# Nanobody mutations against a 2'-5' RNA ligase family protein

The target is a 2'-5' RNA ligase family protein from Pseudonocardiales, possibly a single domain of it.

Target sequence: MAEAVDARLASAAAEQVRRLRADLASVGLPVPESEPSVRFALANAIPKAVREQLTEDLRLLVLPEVWLATLGSALTSEPALVLAAVPDAELLAAHNRVHDALAGRVRGAAARHLPGQWVPHCPLSRELTRTQLGRAMSALGVVKPLRAKVTAVGITDTRTGTFTPLRGP

The site combines helix and loop residues, mostly between target N96 and Q117, along with N44, T76 and S77.

The binder is a 118-residue nanobody, numbered sequentially, which starts without a reliable modelled pose.

Starting sequence: QVKLEESGGGLVQAGGSLRLSCAASGSISRILVIGWFRQAPGKEREFVADIDWSGSSTYYADSVKGRFTIYRDNYKNTVYLQMNSLKPEDTAVYYCNAYVRGESRNYWGQGTQVTVSS

All structures and binding outcomes here are computed rather than measured. Mutations are always in the binder, and each variant is built on and compared with the incumbent, the best design so far.

## N106R

What does arginine do in place of N106 in CDR3?

Result: The predicted effect is negative. Neither design has a dependable pose, so contacts cannot explain the loss.

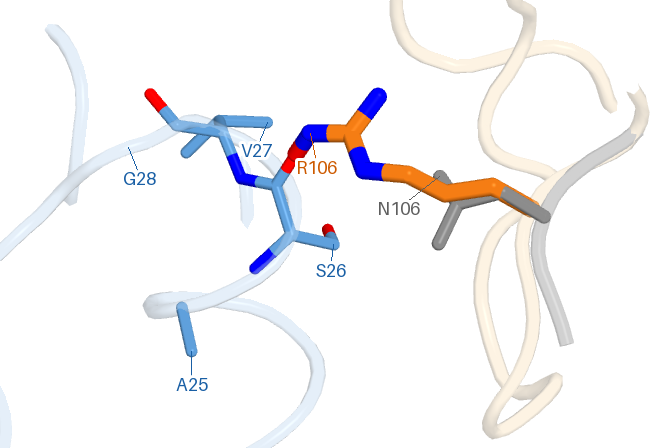
N106R near target A25, S26, V27 and G28, old binder laid onto the new pose, with old side chains gray, new ones orange and target residues blue. Each close-up shows one of several predicted models, with close polar atoms joined by dashes; the discussion ignores those that don't recur across predictions.

## E103I and R105L

What if two charged CDR3 residues become hydrophobic?

Result: The variant scores below the incumbent. The pose remains uncertain, and the two mutations cannot be judged separately.

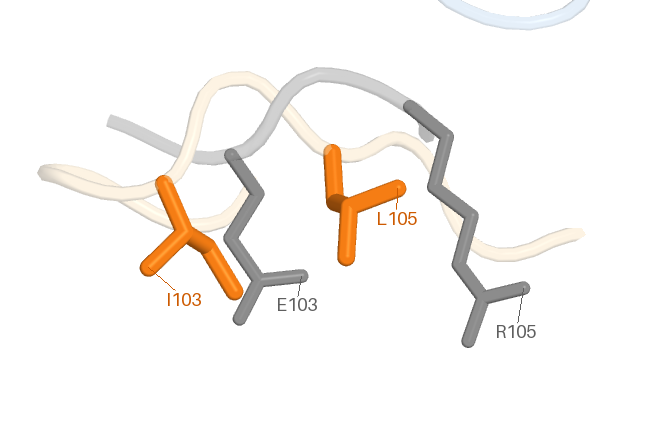
E103I and R105L, old binder laid onto the new pose, with no target residue close enough to draw.

## Y99E

How does glutamate compare with tyrosine at CDR3 position 99?

Result: It is predicted to bind far more tightly and becomes the incumbent. A credible pose appears, with binder E99 resting against target A103 and hydrogen-bonding to the backbone of target G104. A carboxylate can accept a bond from a backbone NH, and may fit here better than a bulky ring.

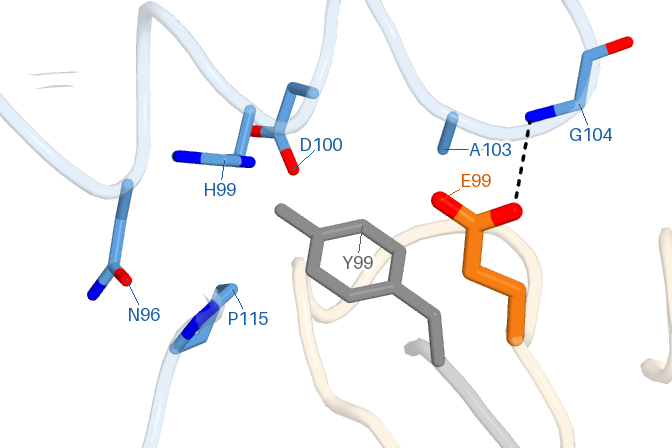
Y99E with target N96, H99, D100, A103, G104 and P115.

## Y59L

What follows when leucine replaces Y59 in CDR2?

Result: The variant is predicted to bind far worse. Binder Y59 hydrogen-bonds to target N44 and lies against N44, R107 and G108, whereas leucine leaves no reliable pose. The loss of the ring, the hydroxyl or both could be responsible.

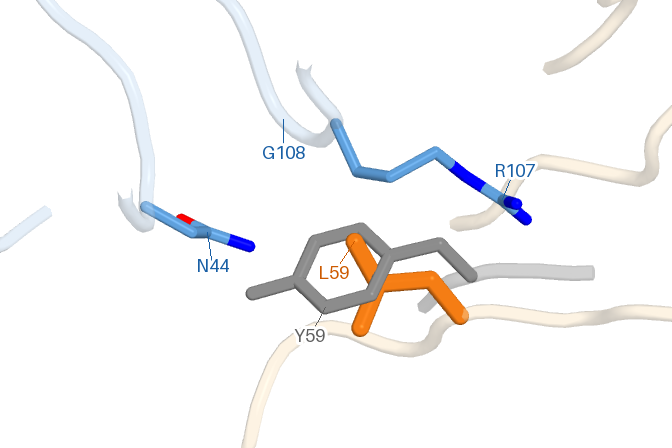
Y59L with target N44, R107 and G108.

## S104D

How does aspartate fare at CDR3 position 104?

Result: It is expected to hurt greatly. Binder S104 hydrogen-bonds to target D100 and the backbone of N96; with aspartate, the pose becomes uncertain. Repulsion from D100 is a likely cause.

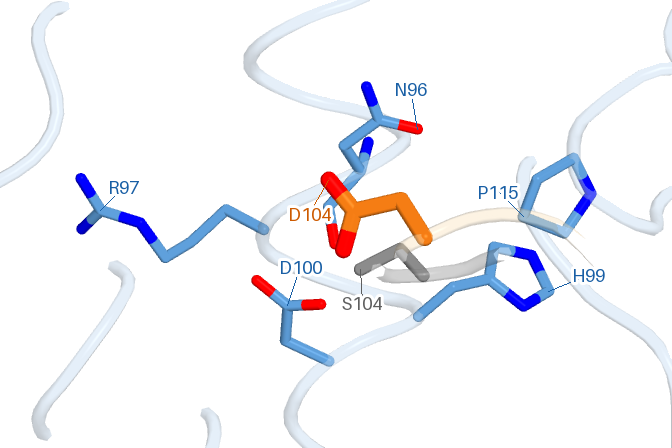
S104D laid onto the earlier pose, with target N96, R97, H99, D100 and P115.

## S57Y

What happens with tyrosine at CDR2 position 57?

Result: The variant scores far below the incumbent. Binder S57 hydrogen-bonds to target R107 through both backbone and side chain. Tyrosine yields no dependable pose, perhaps because it cannot reproduce that short-range geometry.

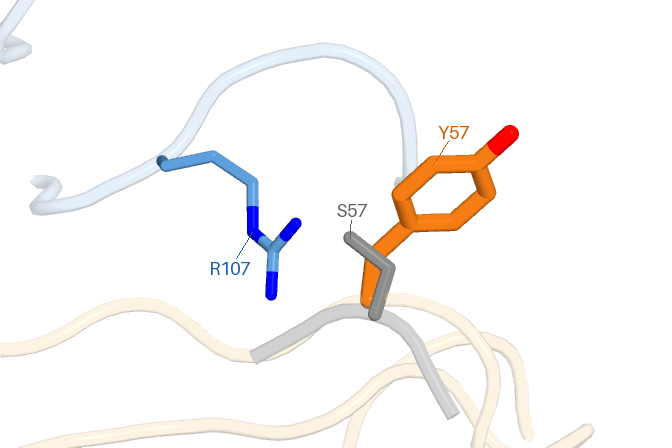
S57Y laid onto the earlier pose, with target R107.

## L32F and S57N

What comes of phenylalanine in CDR1 together with asparagine in CDR2?

Result: The predicted effect is strongly negative, and no reliable pose remains. In the incumbent, L32 sits against target A103 and G104, while S57 bonds to target R107. Both replacements are larger and could crowd these contacts, but neither is tested alone.

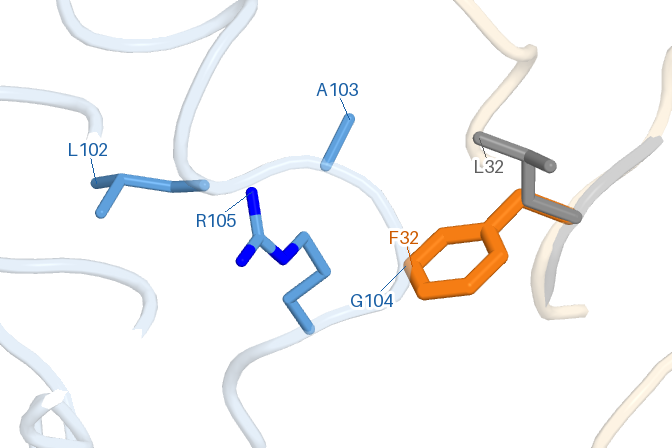
L32F laid onto the earlier pose, with target L102, A103, G104 and R105.

## N106R with E99 in place

What does arginine at position 106 do in the current incumbent?

Result: This variant is predicted to bind better and is carried forward. Like asparagine, R106 lies against target L114. Elsewhere, binder S104 gains a hydrogen bond to target N96 and packing against D100, while binder L32 and E99 lose touch with target A103.

The benefit may come from a small resettling of CDR3. The same mutation scores lower in the starting design, so its value depends on context.

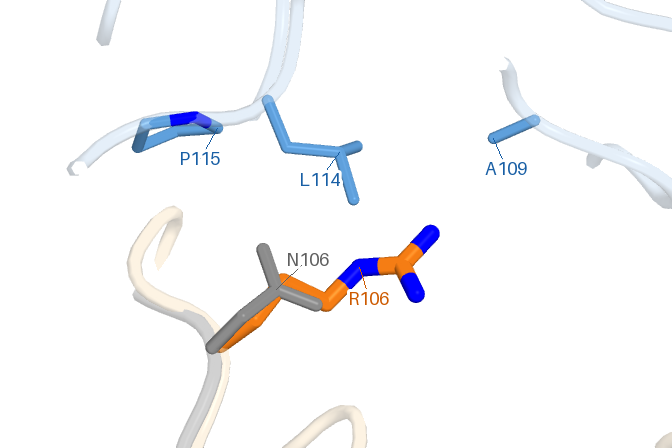
N106R with target A109, L114 and P115.

## R106F

How does phenylalanine compare at that CDR3 position?

Result: It is predicted to bind more weakly. F106 touches target P115 as well as L114, and binder L32 and E99 regain target A103. However, framework F37 loses target L114, and binder S104 loses packing and a hydrogen bond with target N96. Those losses apparently outweigh the added hydrophobic contact.

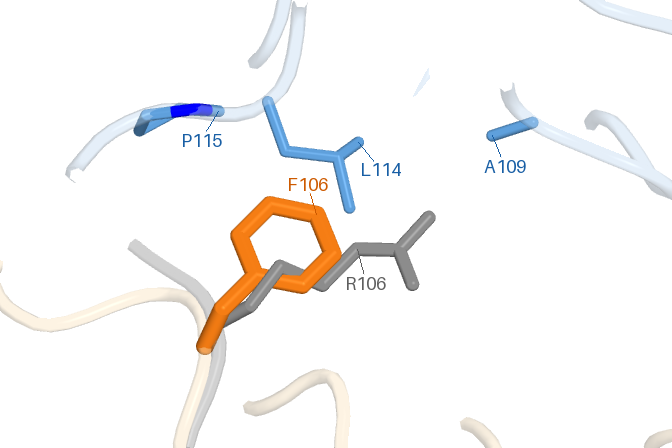
R106F with target A109, L114 and P115.

## V33I and Y59F

What if CDR1 gains a methylene group while CDR2 loses a hydroxyl?

Result: The pair is expected to help, giving a new incumbent. Binder V33 only grazes target G104, whereas I33 packs against G104 and R107. Binder F59 loses the hydrogen bond to target N44 but stays against N44, R107 and G108.

Neither mutation can take sole credit. Still, set beside Y59L, this suggests that the ring at 59 matters more than the hydroxyl.

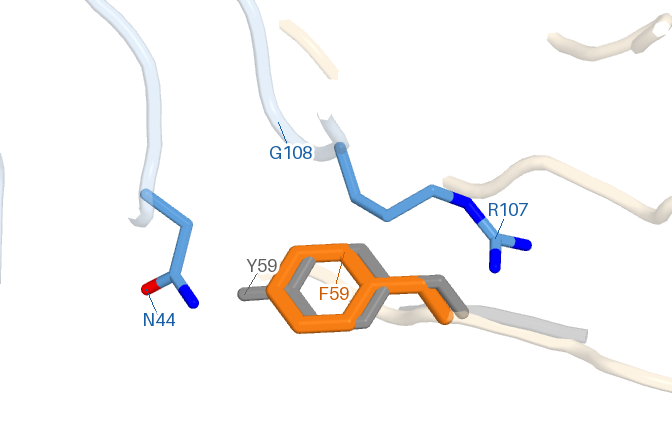
Y59F with target N44, R107 and G108.

## E99Q

What is the effect of a neutral amide at CDR3 position 99?

Result: The variant scores below the incumbent. Glutamine keeps the hydrogen bond to the backbone of target G104, so the contacts do not explain the drop. The charged glutamate may simply be a stronger acceptor.

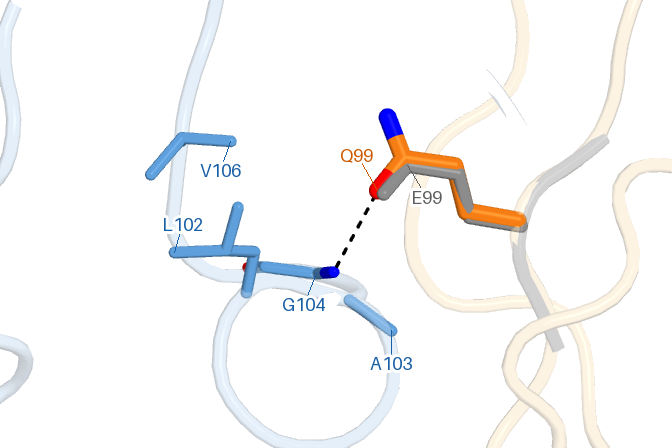
E99Q with target L102, A103, G104 and V106.

## D50E and S104A

How does a longer acid in CDR2 combine with alanine in CDR3?

Result: Predicted binding is about the same, and the incumbent stays. Binder E50 keeps the salt bridge to target R107, adding packing there and a hydrogen bond to the backbone of G108. Binder A104 loses the bond to target N96 but retains its packing and its backbone bond to D100.

Binder D52 also gains a salt bridge to target R107, while F37 loses target L114 and S57 loses its backbone bond to R107. Gains and losses may cancel.

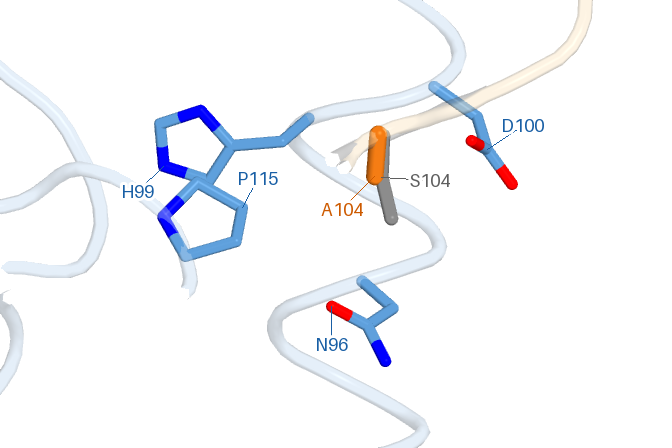
S104A with target N96, H99, D100 and P115.

## I33L and S104D

What happens with leucine in CDR1 and aspartate in CDR3?

Result: The variant is predicted to bind far more weakly. With no trustworthy pose, neither I33's packing on target G104 and R107 nor S104's bonds to target N96 and D100 have a counterpart. S104D alone produces a similar drop earlier, so this says little about leucine.

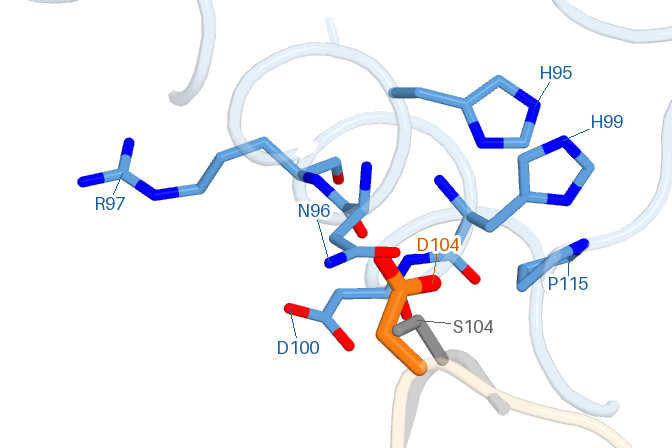
S104D laid onto the earlier pose, with target H95, N96, R97, H99, D100 and P115.

## D52Y

What does tyrosine do in place of D52 in CDR2?

Result: The predicted effect is strongly negative. Binder D52 only brushes target R107, yet with tyrosine the pose shifts, Y52 finds no steady contact, and binder S57 loses its backbone bond to R107. A small acid may support this region through charge or loop shape.

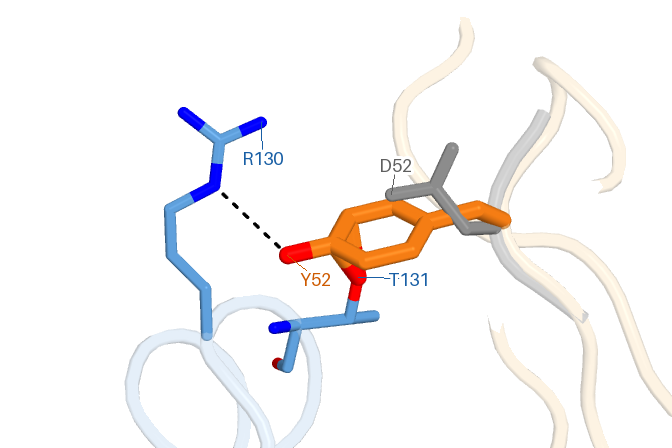
D52Y near target R130 and T131, old binder laid onto the new pose.

## D52I and S57I

What if both CDR2 positions become isoleucine?

Result: The pair is expected to hurt badly, and no reliable pose is found. Binder D52 and S57 both lie by target R107, and isoleucine offers its charged tip neither an opposite charge nor a side-chain hydrogen bond. Either mutation could be responsible.

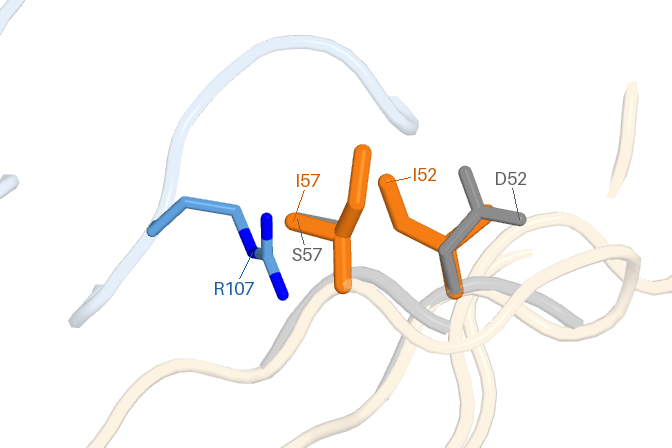
S57I and D52I laid onto the earlier pose, with target R107.

## I33E

How does glutamate fare at CDR1 position 33?

Result: It is predicted to bind worse. Binder E33 forms a salt bridge with target R107 but gives up isoleucine's packing against G104 and R107. Since binder D50 already pairs with that arginine, another acid may be worth less than a snug hydrophobic fit.

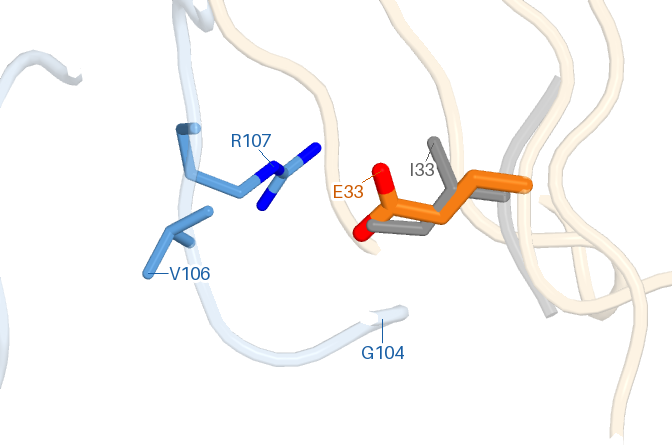
I33E with target G104, V106 and R107.

## The final design

The best design carries V33I, Y59F, Y99E and N106R. It scores far above the start and has a confidently predicted interface.

Final sequence: QVKLEESGGGLVQAGGSLRLSCAASGSISRILIIGWFRQAPGKEREFVADIDWSGSSTFYADSVKGRFTIYRDNYKNTVYLQMNSLKPEDTAVYYCNAEVRGESRRYWGQGTQVTVSS

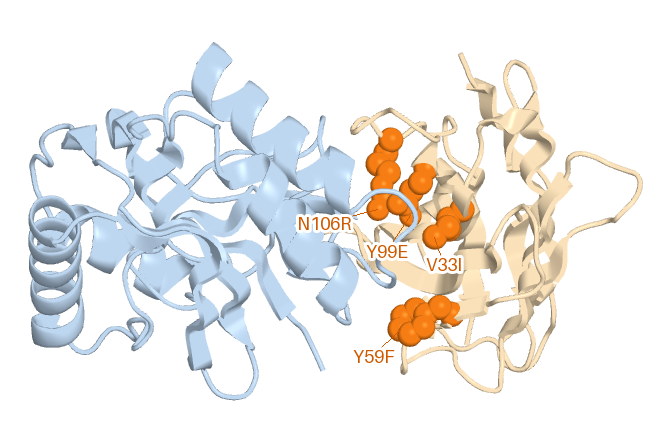
The final complex, target pale blue and binder pale orange, with side chains that differ from the start as orange spheres.

## What this target wants

Target R107 is the hub of the modelled interface. Around it, the predictions favor an acid at binder position 50, small polar D52 and S57, hydrophobic I33, and an aromatic ring at 59.

At target G104, they favor binder E99 as a backbone hydrogen-bond partner, with L32 packed alongside. Beside target N96, H99 and D100, binder position 104 appears to need a small, uncharged side chain. Once E99 is present, arginine is the preferred residue tried at 106, against target L114.

The binder's framework contributes too, though no variant tests it. F37, R45, F47 and W108 collectively cover target G108, A111 and L114. Binder G42 hydrogen-bonds to target S77, and binder E44 forms a salt bridge with target R112.

The predictions disfavor aspartate at 104, bulky replacements at 52 or 57, leucine at 59, and tyrosine or glutamine at 99. They also argue against adding a contact at the expense of existing packing, as with glutamate at 33 or phenylalanine at 106.